# Side-chain changes in a minibinder for an HxlR-family regulator

The target is a Streptomyces transcriptional regulator of the HxlR family, and the binder is a helical protein of 65 residues.

Target sequence: METDFDHEGNGRHEDHRERGAVGGCGRGSEVLPRGRAPRATLELIAGKWTMLALVALADGRALRFNELRRRLDGVTQKMLTQTLRALEREGLLTRTVFPTVPPRVEYRLTALGEEIAQLVTRIAEWSASRADQLCAARATFDRRAPHPRPLSA

Starting binder: MSPEEKAKEANRELMRIRREAPSKKAAYKAVEKRLQELVKELGDEAGEVLEMLSFRWEEALEAEQ

The predicted pose of the binder on its target:
């Protein structure tokens, strides 16, 4: 928000952010909420297959189960099913059933799912764009530490 | 009955319907109609069962080549 100025016209910063943070399942303005629901959602989204599924769906297209399985190399059918059901339970994607011949089931992000998928995609992009720097830092750490080298080398 | 068992049973029923139909067009219509009924019968389980059914259906069609 640029210079609103204070000007915020209305928007001053009268602490309203802080005052309005209370409520619900926890403290909504906290970076690491303690409430049961916000923590559970963060833990779900941080899962390996969850983040990869969100990235695969981030362009807004509906995908069939086998398309997702092919994009998520190494995922088992059971794990992908569990991941998609968990995302559906959190309101981040919808499952649409088409009783056609052959039958078809498609998955697509909701508006809320698109929001979090954008964030996850930025994390993935950051990781890729900084991969050499991260690798160099790890190598430097491993050379200085008197301990077995971690598998990340 | 588990969703996997429901999908297996449904697949056998659909293949029977397809096999007994008098033409490919009639088979398509009859199978489609039965699938629409199954979605209603399965309710909240329909997505999971039809996922499993779609895998079995595709496998069965390839085997009949």
């Amino acid at each position: 928000m640029e210079t609103d100025f204070d000007h915020e016209g209305n928007g001053r910063h009268e602490d309203h952010r802080e005052r309005g943070a209370v409520g619900g399942c926890g403290r909504g303005s906290e970076v690491l909420p303690r409430g049961r629901a916000p923590r559970a959602t963060l833990e779900l989204i941080a899962g390996k297959w969850t983040m990869l599924a969100l990235v695969a769906l981030a362009d807004g297209r509906a995908l069939r189960f086998n398309e997702l399985r092919r994009r998520l190399d190494g995922v088992t059918q059971k794990m992908l099913t569990q991941t998609l059901r968990a995302l559906e339970r959190e309101g981040l994607l919808t499952r649409t059933v088409f009783p056609t011949v052959p039958p078809r089931v498609e998955y697509r992000l909701t508006a809320l799912g698109e929001e979090i998928a954008q964030l996850v995609t930025r994390i993935a992009e950051w990781s890729a764009s900084r991969a050499d720097q991260l690798c160099a830092a790890r190598a430097t750490f491993d050379r200085r530490a008197p301990h077995p080298r971690p598998l990340s080398a | 009955m588990s969703p996997e068992e429901k999908a297996k049973e449904a697949n056998r029923e659909l293949m029977r319907i397809r096999r007994e139909a008098p033409s490919k067009k009639a088979a398509y219509k009859a199978v489609e109609k039965r699938l629409q009924e199954l979605v209603k019968e399965l309710g909240d389980e329909a997505g999971e069962v039809l996922e499993m059914l779609s895998f079995r259906w595709e496998e069965a069609l390839e085997a009949e080549q």

The site on the target includes a loop from P99 to P103, strand residues such as R95, V97, R104 and Y107, and the helical residues F65, N66, T81 and R85, along with R64 in another loop. Every structure and binding outcome described here is a computational prediction, not a measurement. Each design makes one change to the running best, initially the starting binder, and is compared with it.

1. What does L50D do in the binder's third helix? Prediction: Computed binding is much weaker. L50 rests against target V97 and P103, and with aspartate the binder cannot be placed reliably. A charge probably suits this nonpolar patch poorly.

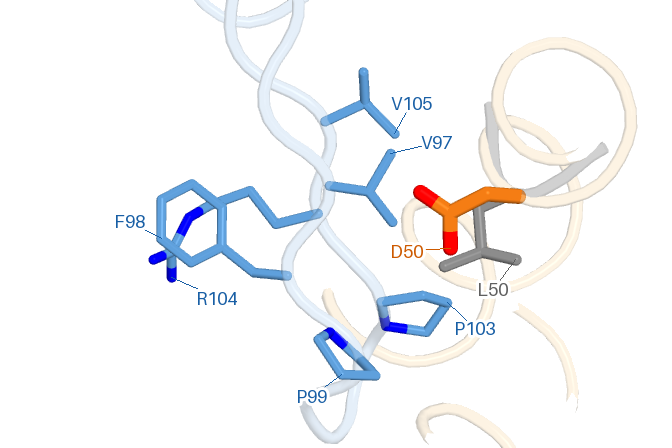
L50D laid onto the earlier pose, with the old side chain gray, the new one orange, and target residues including V97 and P103 blue. Throughout, dashed lines are the polar contacts of just the one model drawn; the text counts only contacts that most of the models share.

2. How does L35V fare in the second helix? Prediction: It is expected to hurt. L35 touches target P99 and P103, while the valine design has no dependable pose. The shorter side chain may fail to span the two prolines.

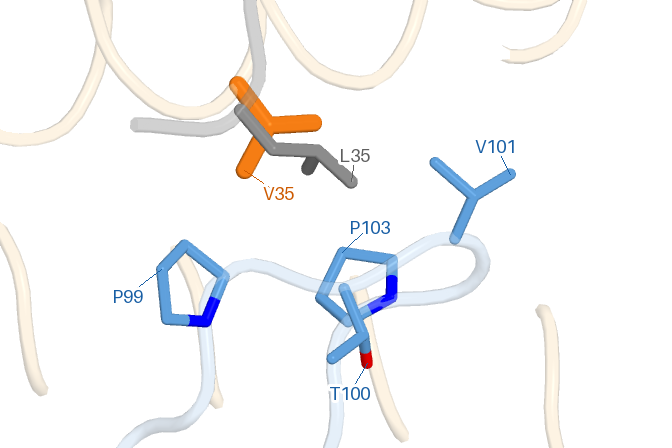
L35V beside target P99, V101 and P103.

3. What about L35F at the same position? Prediction: Modelled binding is much weaker. Leucine's fit against the target prolines gives way to an uncertain arrangement, perhaps because a rigid ring is too bulky here.

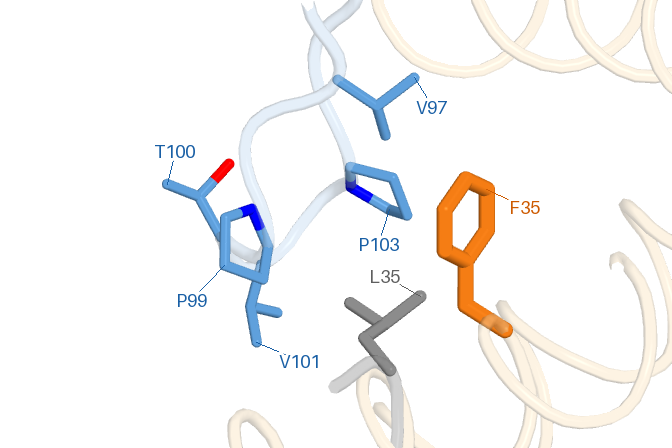
L35F beside target V97, P99 and P103.

4. What follows from E51D in the third helix? Prediction: Weaker binding is expected. E51 hydrogen-bonds to target Y107, and no clear pose emerges with aspartate. The charge is the same, so the lost reach may be what matters.

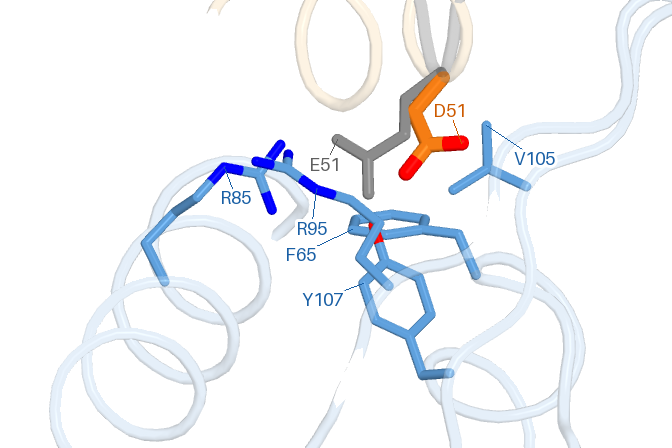
E51D laid onto the earlier pose, near target R85, R95 and Y107.

5. How does L50Q compare with the running best? Prediction: The change is expected to hurt. The binder's placement becomes uncertain, and a polar amide seems a poor substitute for leucine against target V97 and P103.

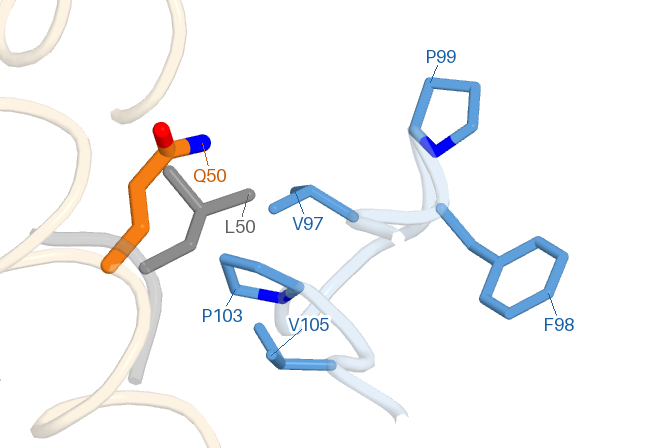
L50Q near target V97, P99 and P103.

6. What is the effect of W57I in the third helix? Prediction: Computed binding is weaker. W57 lies against target V101, P102 and P103, whereas the isoleucine design lacks a trustworthy pose. A flat aromatic face probably covers the proline rings better.

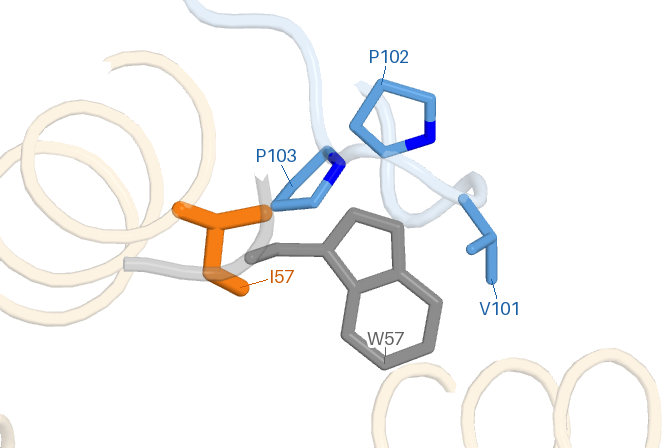
W57I beside target V101, P102 and P103.

7. Does L35Y help or hurt? Prediction: It is expected to hurt. No convincing arrangement replaces leucine's contacts with target P99 and P103. Together with valine and phenylalanine, this suggests a space suited to leucine's size and shape.

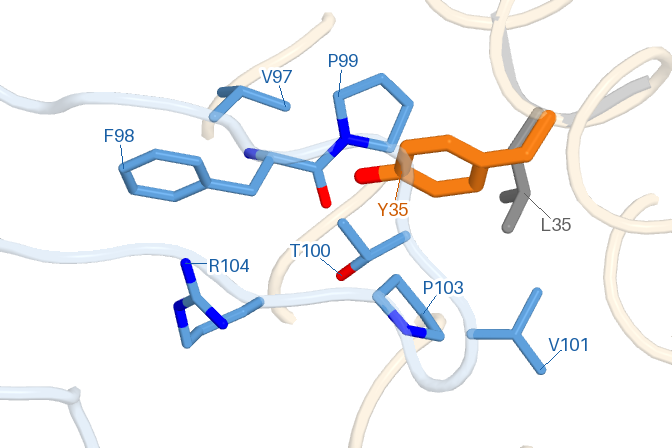
L35Y laid onto the earlier pose, near target P99 and P103.

8. What happens with E58P in the third helix? Prediction: Modelled binding is weaker. E58 forms a salt bridge with target R64, and the proline design cannot be positioned with confidence. Proline removes the charge and may distort the helix, and either could be responsible.

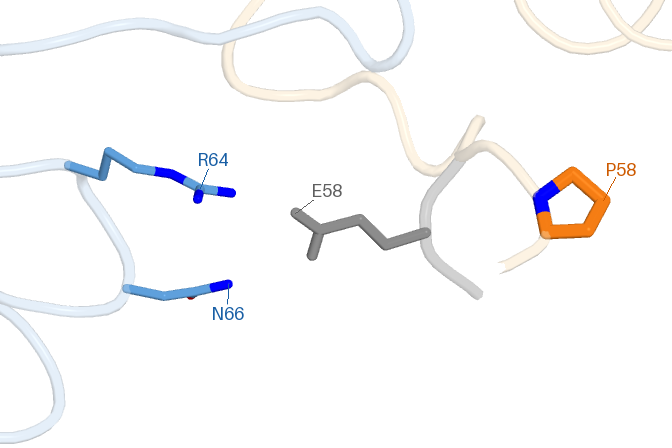
E58P laid onto the earlier pose, near target R64 and N66.

9. How does F55T fare in the third helix? Prediction: Computed binding is stronger, and this design becomes the running best. F55 touches target F65, N66 and Q77, while threonine touches only N66. Binder S54 trades packing against target P103 for a hydrogen bond to its backbone and contact with R104, and binder E59 gains a salt bridge to target R69. The smaller side chain may let the helix settle more favorably.

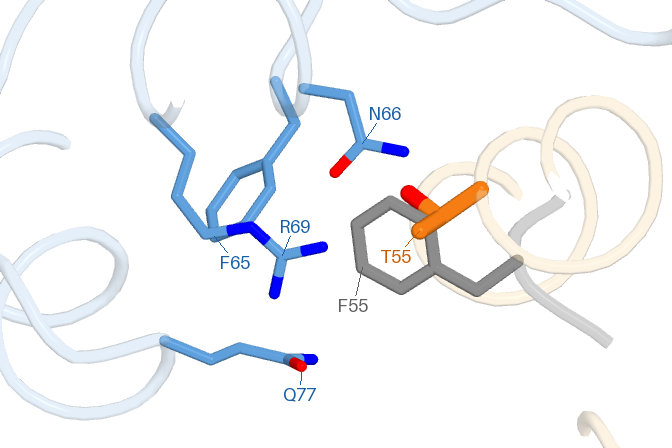
F55T among target F65, N66, R69 and Q77.

10. What does Q36K do in the second helix? Prediction: Expected binding is about the same, so Q36 stays. Both side chains touch target P99, although binder L50 loses its contact with that proline. The hydrocarbon stem they share may matter more than the tip.

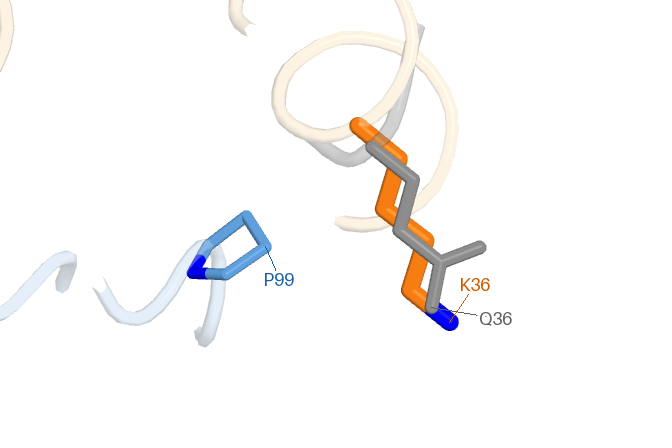
Q36K beside target P99.

11. What follows from L50P? Prediction: It is expected to hurt badly. In the running best, L50 meets target V97 and P99, but with proline the pose is unresolved. Proline probably disrupts the third helix while offering less surface to the patch.

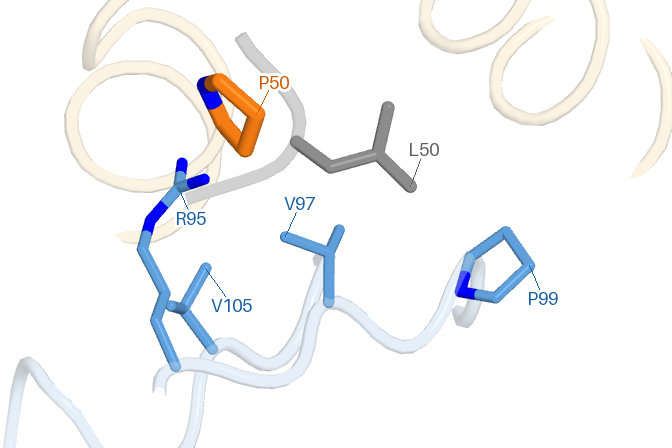
L50P near target R95, V97 and P99.

12. Does E48D, early in the third helix, help or hurt? Prediction: It is expected to help, and it joins F55T in the running best. E48 forms a salt bridge with target R85, whereas aspartate pairs with both R85 and R95. Binder E51 also gains a bridge to R95, several packing contacts shift, and binder S54 loses its hydrogen bond. The shorter acid seems to fit the arginine pair better.

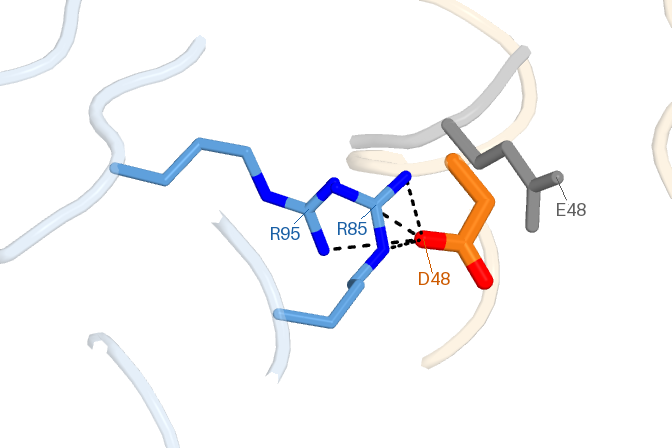
E48D beside target R85 and R95.

13. What is the effect of L50F? Prediction: Modelled binding is stronger, and the change is carried forward. Leucine now touches only target V97, while phenylalanine also reaches P99 and P103, though binder S54 loses contact with P103. The larger nonpolar surface probably fills this patch more completely.

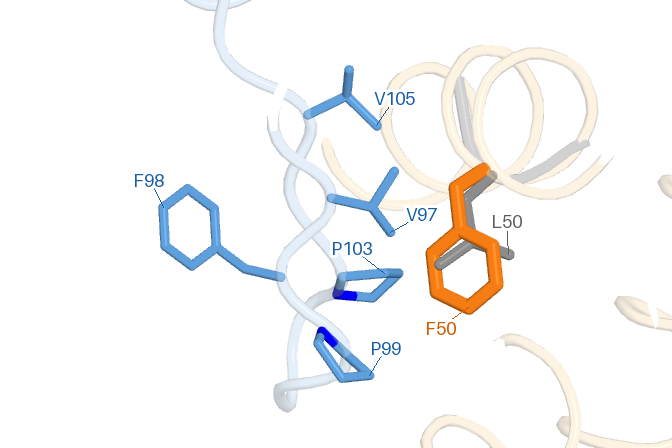
L50F near target V97, P99 and P103.

14. What happens with E51F? Prediction: Weaker binding is expected. E51 now touches target F65, hydrogen-bonds to T81 and Y107, and forms salt bridges with R85 and R95. Phenylalanine keeps only the F65 contact, and the bridge from binder E58 to target R64 also disappears. Alongside E51D, this suggests that both charge and length matter here.

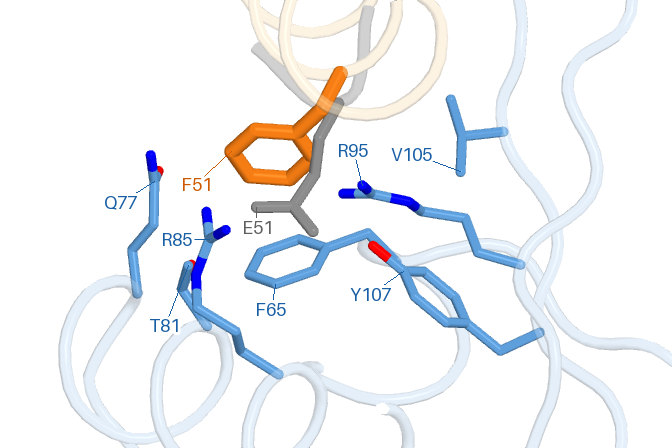
E51F among target F65, T81, R85, R95 and Y107.

15. How does F50Q compare with the running best? Prediction: Computed binding is much weaker. Glutamine still meets target V97 and P103 but loses P99, as do binder L35, Q36 and V39. The ring may help seat the target loop against the second helix, and a regained hydrogen bond from binder S54 apparently cannot compensate.

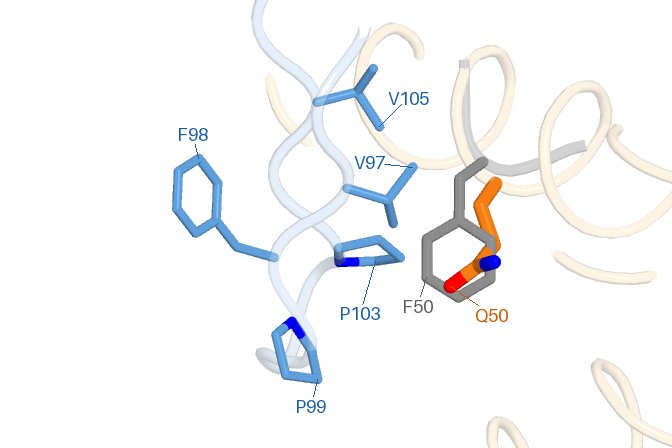
F50Q near target V97, P99 and P103.

16. What does T55E do? Prediction: The change is expected to hurt. T55 now sits against target F65 and N66, whereas glutamate only grazes Q77. Binder E58 loses its bridge to target R64, and binder S54 and L61 lose contact with target R104 and P102, respectively. As with phenylalanine, a larger side chain seems to fit less well.

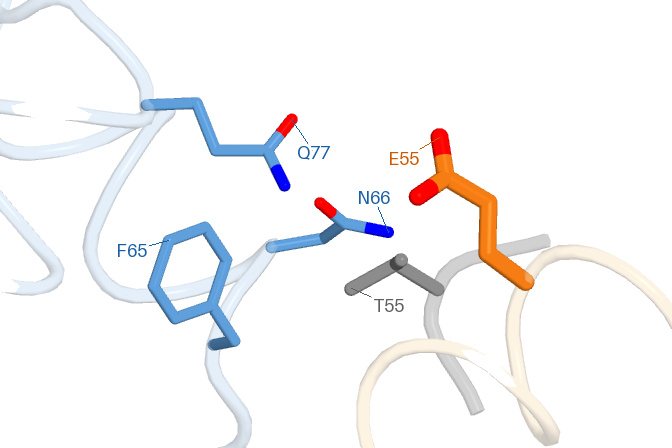
T55E near target F65, N66 and Q77.

17. How does W57Y fare? Prediction: Modelled binding is essentially unchanged, so W57 stays. Both rings cover target P102 and P103. Binder T55 gains a hydrogen bond to target N66, while binder S54 and L61 lose packing contacts. Given the isoleucine result, an aromatic face appears to be the useful feature.

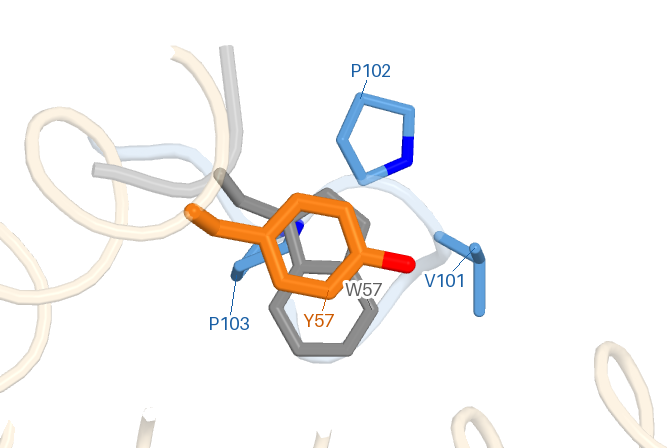
W57Y beside target V101, P102 and P103.

The best design overall is E48D/L50F/F55T. Its predicted binding is much stronger than the starting binder's, and its interface is modelled with confidence.

Final binder: MSPEEKAKEANRELMRIRREAPSKKAAYKAVEKRLQELVKELGDEAGDVFEMLSTRWEEALEAEQ

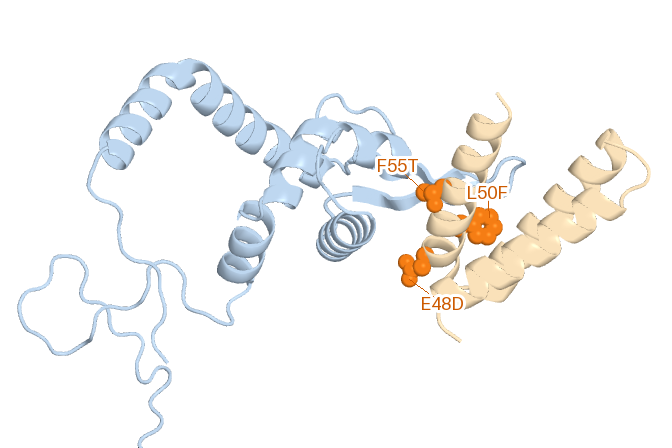
The final complex, with the target pale blue, the binder pale orange and the side chains of E48D/L50F/F55T as orange spheres.

Around target V97 and the P99 to P103 loop, the predictions favor nonpolar binder side chains of particular shapes: leucine at 35, phenylalanine at 50, and tryptophan or tyrosine at 57. Position 36 accepts glutamine or lysine. Binder Y28, V31, E32, V39 and L61 also touch the loop, but their preferences are untested.

Facing target R85 and R95, the predictions favor two acids of different lengths in the binder, aspartate at 48 and glutamate at 51. They also favor a compact threonine at 55 against target F65 and N66, and keeping glutamate at 58 beside target R64. They argue against aspartate or glutamine at 50, valine or aromatic rings at 35, aspartate or phenylalanine at 51, larger side chains at 55, isoleucine at 57, and proline at 50 or 58 in the third helix.